A phenylalanine on one of the target's helices sits in the middle of this binding site, with side chains from two binder helices gathered around it. The target is an ester cyclase from Rhodospirillales, possibly just one domain of it, and the binder is a 63-residue minibinder. All structures and binding changes here come from computation, and none has been measured in the lab.

Target sequence: MFYDKPIFDNDKQRLRLYFQSMSEQQIEANRLLVNRFYHELWNEHQFEIAEEIMTEDVTFHGALGKETKGITGLIDYIRKLHDTFPDFRISVEDLVAEEQKIAACLTYRGTHEAEIFGIEPQGQLAQFVGVGIFIVRADLITHVWELGDRLTLLQQLNEPEHDDSILDMDSPPTDTREKRVAEWDE

Starting binder sequence: SPYLERLERLLREAGDSQVELYEIDKEAVKVLDDMDAAGEPFSEESYAMLMRLAAMLERRRRQ

Structure prediction before any mutation:
């Protein structure tokens, strides 16, 4: 090959495109893994695909703070959430992907049908946003770290149909979602 | 040349199953871009090393 009379500038560009295209294919494969994780595993309950997309010892830190280890632990948690929110759905609003790491912007939705966090169900619709960070090695998900807006969720699960107490807060006019946490940080 | 040293390292890494293929792909592109930015001529030696690197990576991808 390299003994054929190459035009060096053309050969250099072909090699650059080769290596670059392989990197880009890895990024697209990673996007597929994350989409399968949410669509096929979480939303469609296709638990048989778990070994196709993640390692046996996968680590998971869920949007609600639950940690699991291994495929079995994750699947058990997914089932528990669907018992609590039978129509639970995770929407991928955006993905930012690199060759090893992927960030997902997420919306979680579900109807509250079983006790969670000590709160009895009243059939409330829960909807909150979150983020997921994925690590991929050897074409398999090895780590998932999610953070969800639990304050919004808890407010939705505890709010009566009409709650004038929220409208009458006397505290400074600050957004409670940006609450002051300095006491905890110190 | 520091670029030939970088390519030689990539050839060693291509034989190491602990090094992810995409890391080698990215560094190969970076070496080429760094050579261009520095005005370093693209030699027959660099070409041969990159062709061998590509062949090694193709063999690993088929495994």
């Amino acid at each position: 090959m390299f003994y054929d009379k190459p035009i060096f500038d053309n050969d250099k560009q072909r090699l650059r495109l080769y290596f670059q295209s392989m990197s880009e294919q890895q990024i697209e494969a990673n996007r597929l893994l994350v989409n399968r994780f949410y669509h096929e595993l979480w939303n469609e309950h296709q638990f048989e695909i778990a070994e196709e997309i993640m390692t046996e010892d996968v680590t998971f830190h869920g949007a609600l703070g639950k940690e699991t280890k291994g495929i079995t632990g994750l699947i058990d948690y997914i089932r528990k959430l669907h018992d609590t929110f039978p129509d639970f759905r995770i929407s991928v609003e955006d993905l930012v992907a690199e060759e090893q790491k992927i960030a997902a912007c997420l919306t979680y939705r579900g109807t509250h049908e079983a006790e969670i966090f000590g709160i009895e169900p009243q059939g409330q619709l829960a909807q909150f946003v979150g983020v997921g960070i994925f690590i991929v090695r050897a074409d398999l998900i090895t780590h998932v770290w999610e953070l969800g807006d639990r304050l919004t969720l808890l407010q939705q699960l505890n709010e009566p149909e009409h709650d004038d107490s929220i409208l009458d807060m006397d505290s400074p006019p600050t957004d409670t979602r940006e609450k002051r946490v300095a006491e905890w940080d110190e | 040349s520091p670029y030939l040293e970088r390519l030689e390292r990539l050839l060693r890494e291509a034989g190491d199953s602990q090094v992810e293929l995409y890391e080698i792909d990215k560094e190969a592109v970076k070496v080429l871009d760094d050579m261009d930015a520095a005005g370093e001529p693209f030699s027959e030696e660099s070409y041969a090393m990159l062709m061998r690197l590509a062949a090694m990576l193709e063999r690993r991808r088929r495994q």

That phenylalanine is F19. Its helix also presents L15, Y18 and M22, along with the positively charged K12 and R16. The target's F8 lies in a loop at one end of the site, and its E99, Q100, R137 and A138 lie at the other.

The starting binder covers F19 with A28 and V29 from its second helix and L50, L53, A54 and L57 from its third. Around them, its D33, D36 and K26 form salt bridges with the target's R16, K12 and E99, respectively. Every mutation below is in the binder, and each design is built on and compared with the current lead, initially this starting sequence.

What happens when A28E and Y47F are made together?

Prediction: Computed binding goes down sharply, and the pair is dropped. In the starting design, A28 rests against the target's F19, while Y47, in the third helix, lies on the target's D11 and L15. The mutant cannot be placed reliably, so its contacts are unknown. A charged glutamate may be a poor neighbor for the F19 ring, but its effect cannot be separated from the loss of the tyrosine hydroxyl.

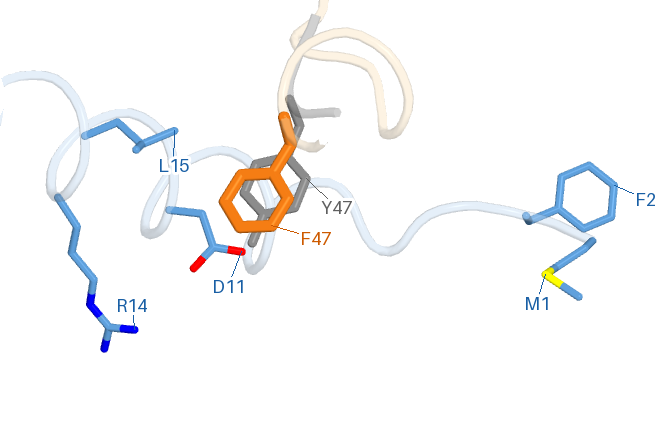
Y47F beside the target's D11, R14 and L15, with the old side chain in gray, the new one in orange and target residues in blue. Dashes in these pictures mark polar contacts in a single prediction; the text goes by what most predictions agree on, which may be fewer bonds.

How does the binder respond to Y22A with S43D?

Prediction: Computed binding goes up, and this design becomes the current lead. The binder's Y22, in the second helix, lay against the target's Q26, E99 and Q100; alanine keeps the first two. In the loop before the third helix, S43 had no consistent partner, and aspartate just grazes the target's F8.

Nearby, the binder's E20 now meets Q100, and the backbone of its Q18 hydrogen bonds to the target's R137. Removing a bulky ring may let this end settle closer, although neither mutation is tested alone. The gain comes even though the binder's E23 moves near the like-charged E99 and its R61 loses a hydrogen bond to the target's Y18.

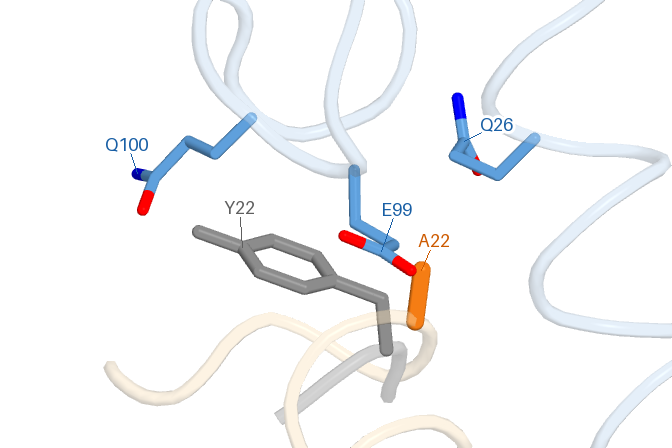
Y22A with the target's Q26, E99 and Q100.

What about A22G, D33V and Y47A in one design?

Prediction: The trio is computed to be strongly unfavorable, so the lead stands. No dependable binding arrangement emerges. Glycine removes the methyl group that touched the target's Q26 and E99, and it tends to loosen helices. Valine cannot form D33's salt bridge with the target's R16, and alanine offers far less surface than Y47 laid on the target's F8, D11 and L15. Any of these could contribute.

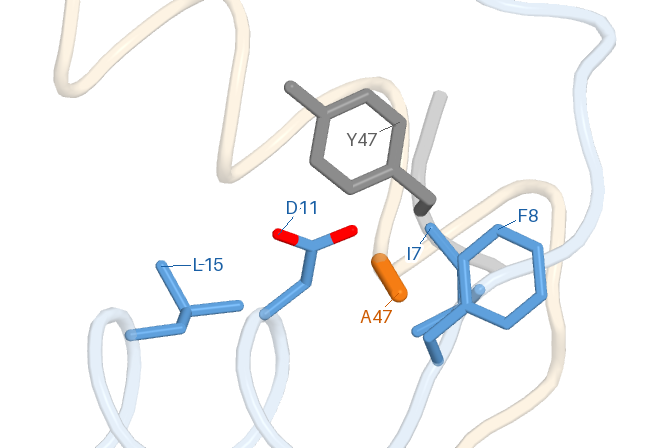
Y47A near the target's I7, F8, D11 and L15.

What do Q18Y, D25W and L32R do as a set?

Prediction: Computed binding falls steeply, and none of them is kept. In the lead, the binder's Q18 bonds to the target's R137 through its backbone, D25 lies against the target's F19, M22 and S23, and L32 sits on the target's K12 and R16. The mutant's position is too uncertain to read. An arginine between two positive side chains is a plausible source of repulsion, though two new aromatic rings arrive with it.

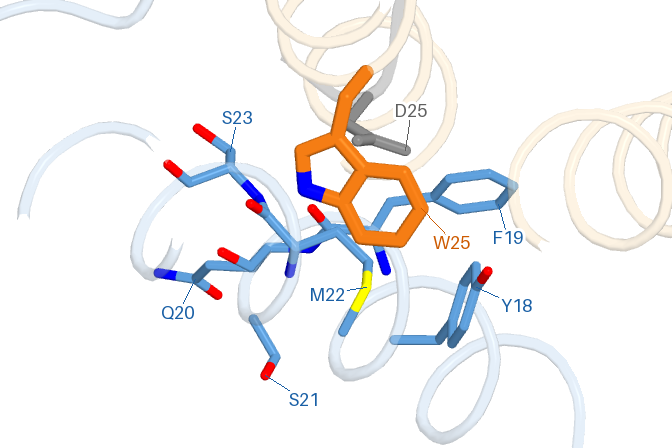
D25W, with the variant overlaid on the earlier design's pose, beside the target's F19, M22, S23 and their neighbors.

Does D36E, in the second helix, make a difference?

Prediction: Computed binding stays about level, and the lead keeps D36. Aspartate forms a salt bridge with the target's K12, whereas the longer glutamate only brushes it. The backbone bond from the binder's Q18 to the target's R137 also disappears. Neither interaction seems essential here.

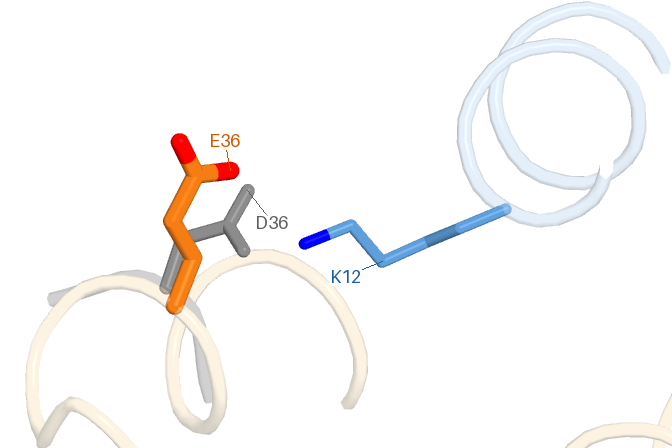
D36E and the target's K12.

Where do E44A, Y47L and L50T, all in the third helix, take the design?

Prediction: Together they are computed to be favorable, and all three enter the current lead. Alanine at 44 still touches the target's F8. Leucine at 47 keeps the target's F8 and D11 but lets go of L15, and threonine at 50 retains leucine's contacts with the target's L15 and F19.

The additions are elsewhere. The binder's F42 makes a backbone-to-backbone hydrogen bond with F8, its L32 reaches F19, and its R61 regains the bond to the target's Y18. All three new side chains are smaller, which may allow a snugger fit, but the credit belongs to the group.

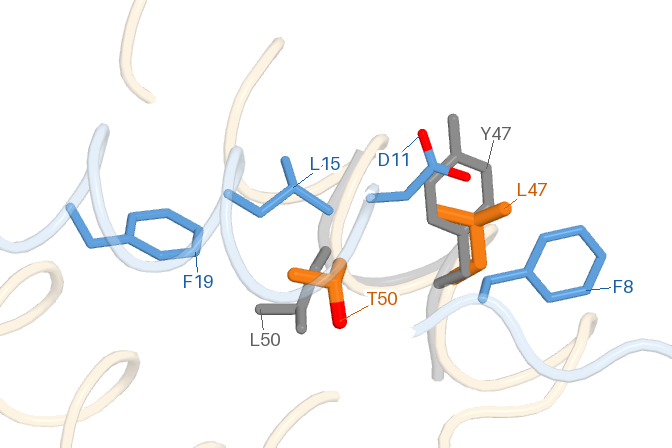
Y47L and L50T with the target's F8, D11, L15 and F19.

What is the effect of M51F, farther along that helix?

Prediction: There is little change in computed binding, so M51 stays. The flexible methionine nestles against the target's L15, while the rigid phenylalanine makes only glancing contact. A larger hydrophobic side chain does not automatically cover more of the target.

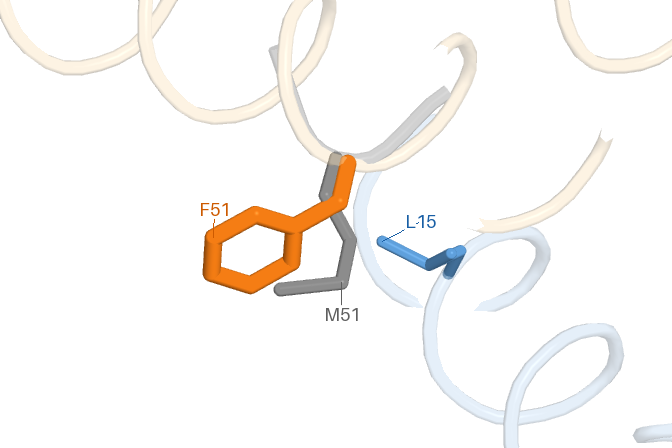
M51F next to the target's L15.

How do E20M, E23D and L47M fare together?

Prediction: Computed binding goes down by a wide margin, and the lead is unchanged. The binder's E20, in the loop before the second helix, touches the target's Q100 and R137 and hydrogen bonds to the backbone of A138. Methionine still lies against R137 and A138 but cannot make that bond. Aspartate at 23 remains near the target's negative E99 and adds a hydrogen bond to Q100, while methionine at 47 keeps the target's F8 and D11. Losing the E20 carboxylate is the most visible cost, though it is not isolated.

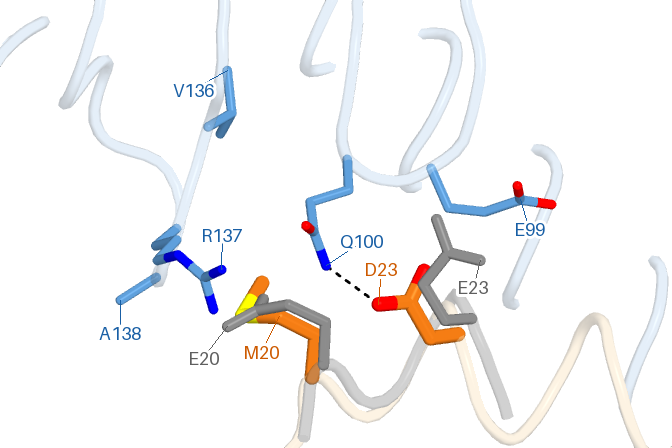
E20M and E23D among the target's E99, Q100, R137 and A138.

What follows from D33S in the second helix?

Prediction: The mutation is computed to be roughly neutral and is not carried forward. Short, uncharged serine gives up the salt bridge with the target's R16 and hardly reaches it, while the binder's L32 picks up the target's L15. Like the bridge to K12, this one appears dispensable on its own, perhaps because water competes well for charges at an interface's edge.

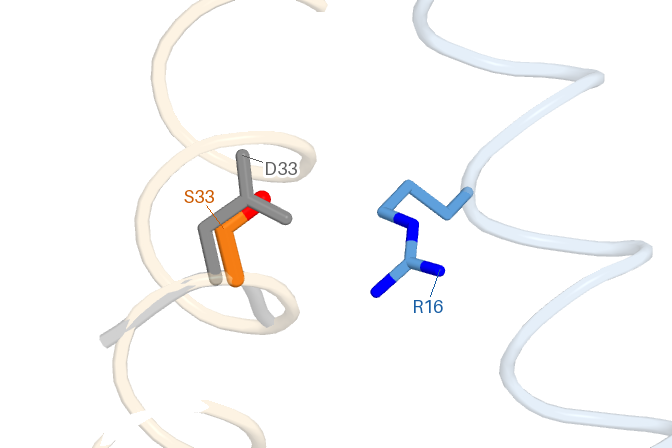
D33S and the target's R16.

What does D25W do by itself?

Prediction: Computed binding holds about steady, and the lead retains D25. Aspartate here touches the target's F19 and S23; tryptophan touches the target's M22 and S23 instead, and the bond from the binder's R61 to the target's Y18 is lost. There is apparently room for a large ring. This points toward Q18Y, L32R or the combination as the cause of the earlier drop, although the lead has changed since then.

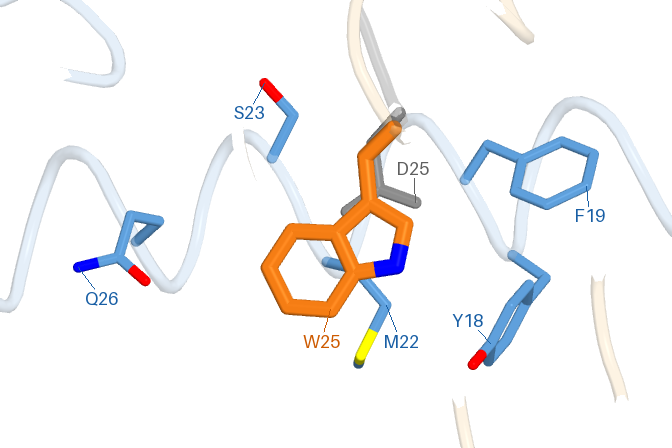
D25W with the target's Y18, F19, M22, S23 and Q26.

How does R61K, near the end of the third helix, compare?

Prediction: It is computed to be highly unfavorable, so R61 remains. Arginine hydrogen bonds to the target's Y18 and leans on its M22. Lysine keeps the charge and the M22 contact but loses the bond. Since that bond also vanished with D25W at little cost, the contacts do not account for so large a drop.

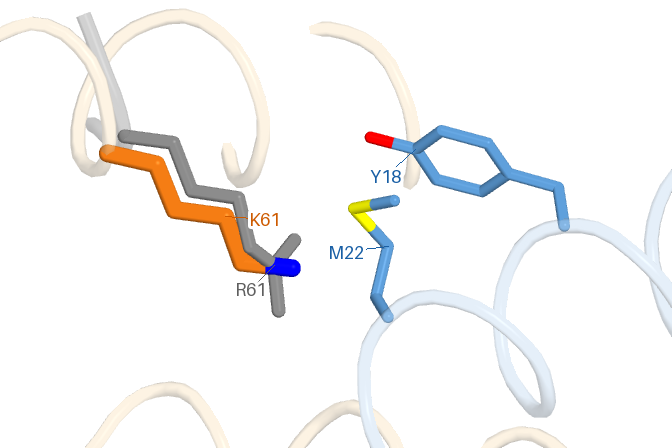
R61K beside the target's Y18 and M22.

What comes of D43N, in the loop before the third helix?

Prediction: Computed binding barely moves, and D43 is retained. Aspartate skims the target's P6 and F8, and the similarly shaped asparagine skims only F8. The negative charge seems to matter little at this peripheral spot.

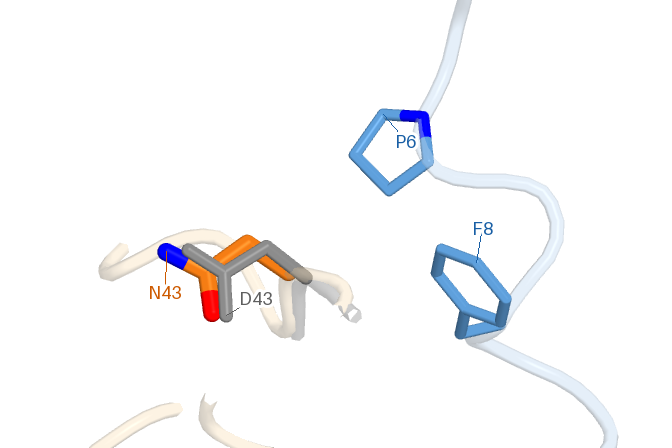
D43N near the target's P6 and F8.

What happens with E23F and P41S?

Prediction: Computed binding drops heavily, and both are left behind. The binder's E23 sits near the target's like-charged E99, and its P41 lightly touches the target's I7. The mutant finds no trustworthy placement. Any relief of repulsion may be outweighed by the bulky ring, by a floppier loop without proline, or by both.

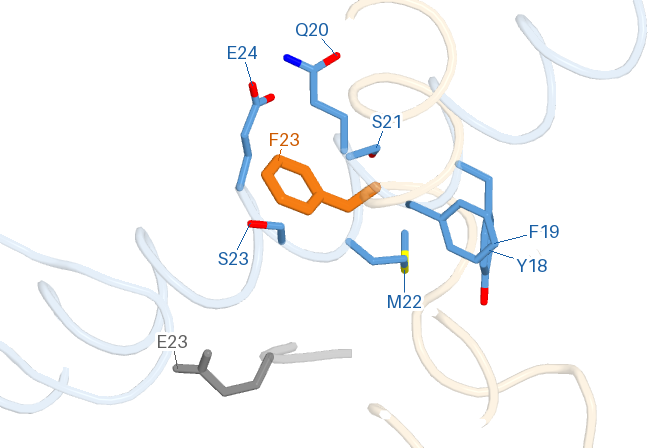
E23F, with the variant overlaid on the earlier design's pose, near the target's helical stretch from Y18 to E24.

What does L21P do at the start of the second helix?

Prediction: Computed binding goes up, making this the current lead. Neither leucine nor proline has a lasting contact with the target, so direct packing does not explain the gain. Proline often suits the first turn of a helix, and here it may steady the neighboring loop that carries the binder's Q18 and E20.

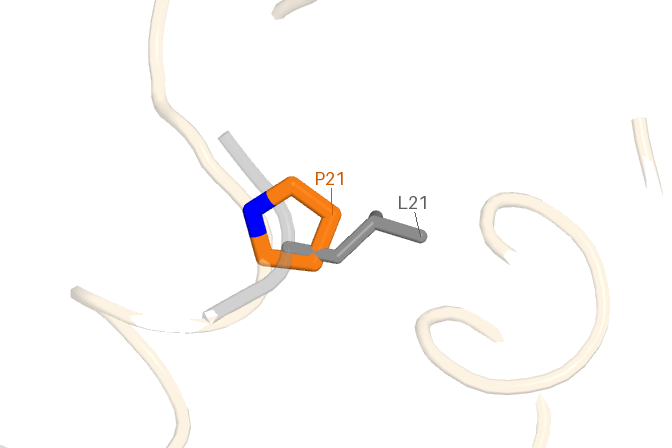
L21P, with no target residue close enough to be drawn.

And what about R61E?

Prediction: Reversing the charge leaves computed binding essentially unchanged, and the lead keeps R61. Glutamate, like lysine, holds on to the target's M22 and loses the hydrogen bond to its Y18. Neither that bond nor a positive charge seems required, which leaves the lysine result unexplained.

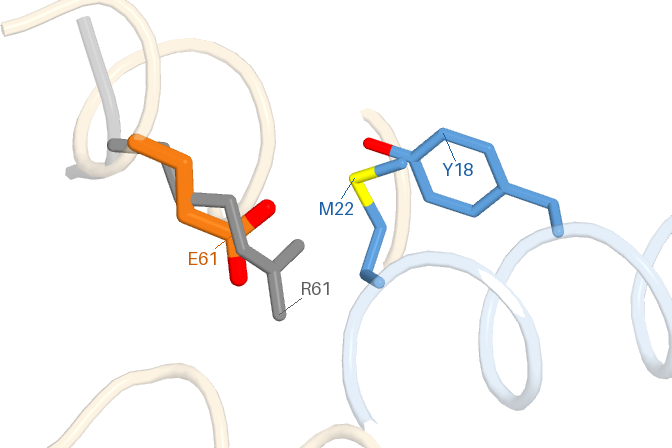
R61E beside the target's Y18 and M22.

The best design overall carries L21P, Y22A, S43D, E44A, Y47L and L50T. Its computed binding is far above that of the starting binder, and its interface is predicted with confidence.

Final binder sequence: SPYLERLERLLREAGDSQVEPAEIDKEAVKVLDDMDAAGEPFDAESLAMTMRLAAMLERRRRQ

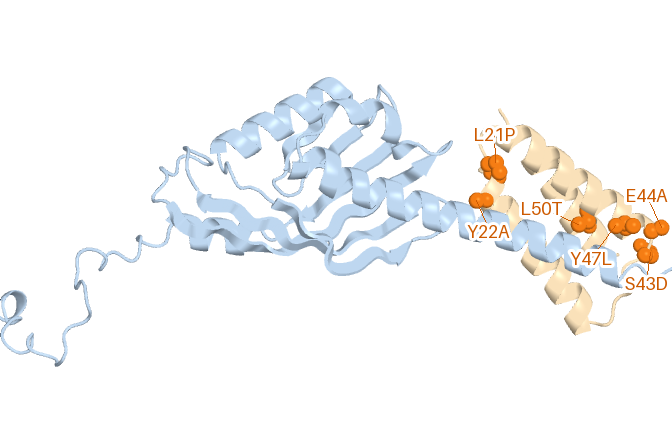
The whole final complex, with the target in pale blue, the binder in pale orange and side chains that differ from the start as orange spheres.

The predictions favor a binder that surrounds the target's F19 and L15 with compact, mostly nonpolar side chains: A28, V29, L32, T50, M51, L53, A54 and L57. Most of these are never varied alone, so their role is inferred from the modelled structure. At one end, the binder's F42 holds the target's F8 through packing and a backbone bond, with A44 and L47 alongside. At the other, the favored arrangement has proline at binder position 21, alanine at 22 and a glutamate at 20 that pairs with the target's R137 and bonds to the backbone of A138. The binder's K26 supplies a positive partner for the target's E99.

Binder positions 25, 33, 36, 43 and 51 each tolerate the single substitution tested, with no predicted gain, and position 61 accepts arginine or glutamate but not lysine. More tentatively, because these mutations come in groups, the predictions argue against charges at 28 or 32, glycine at 22, an aromatic ring at 23, and giving up E20 or P41. Overall, they favor a close fit from modestly sized side chains over added bulk.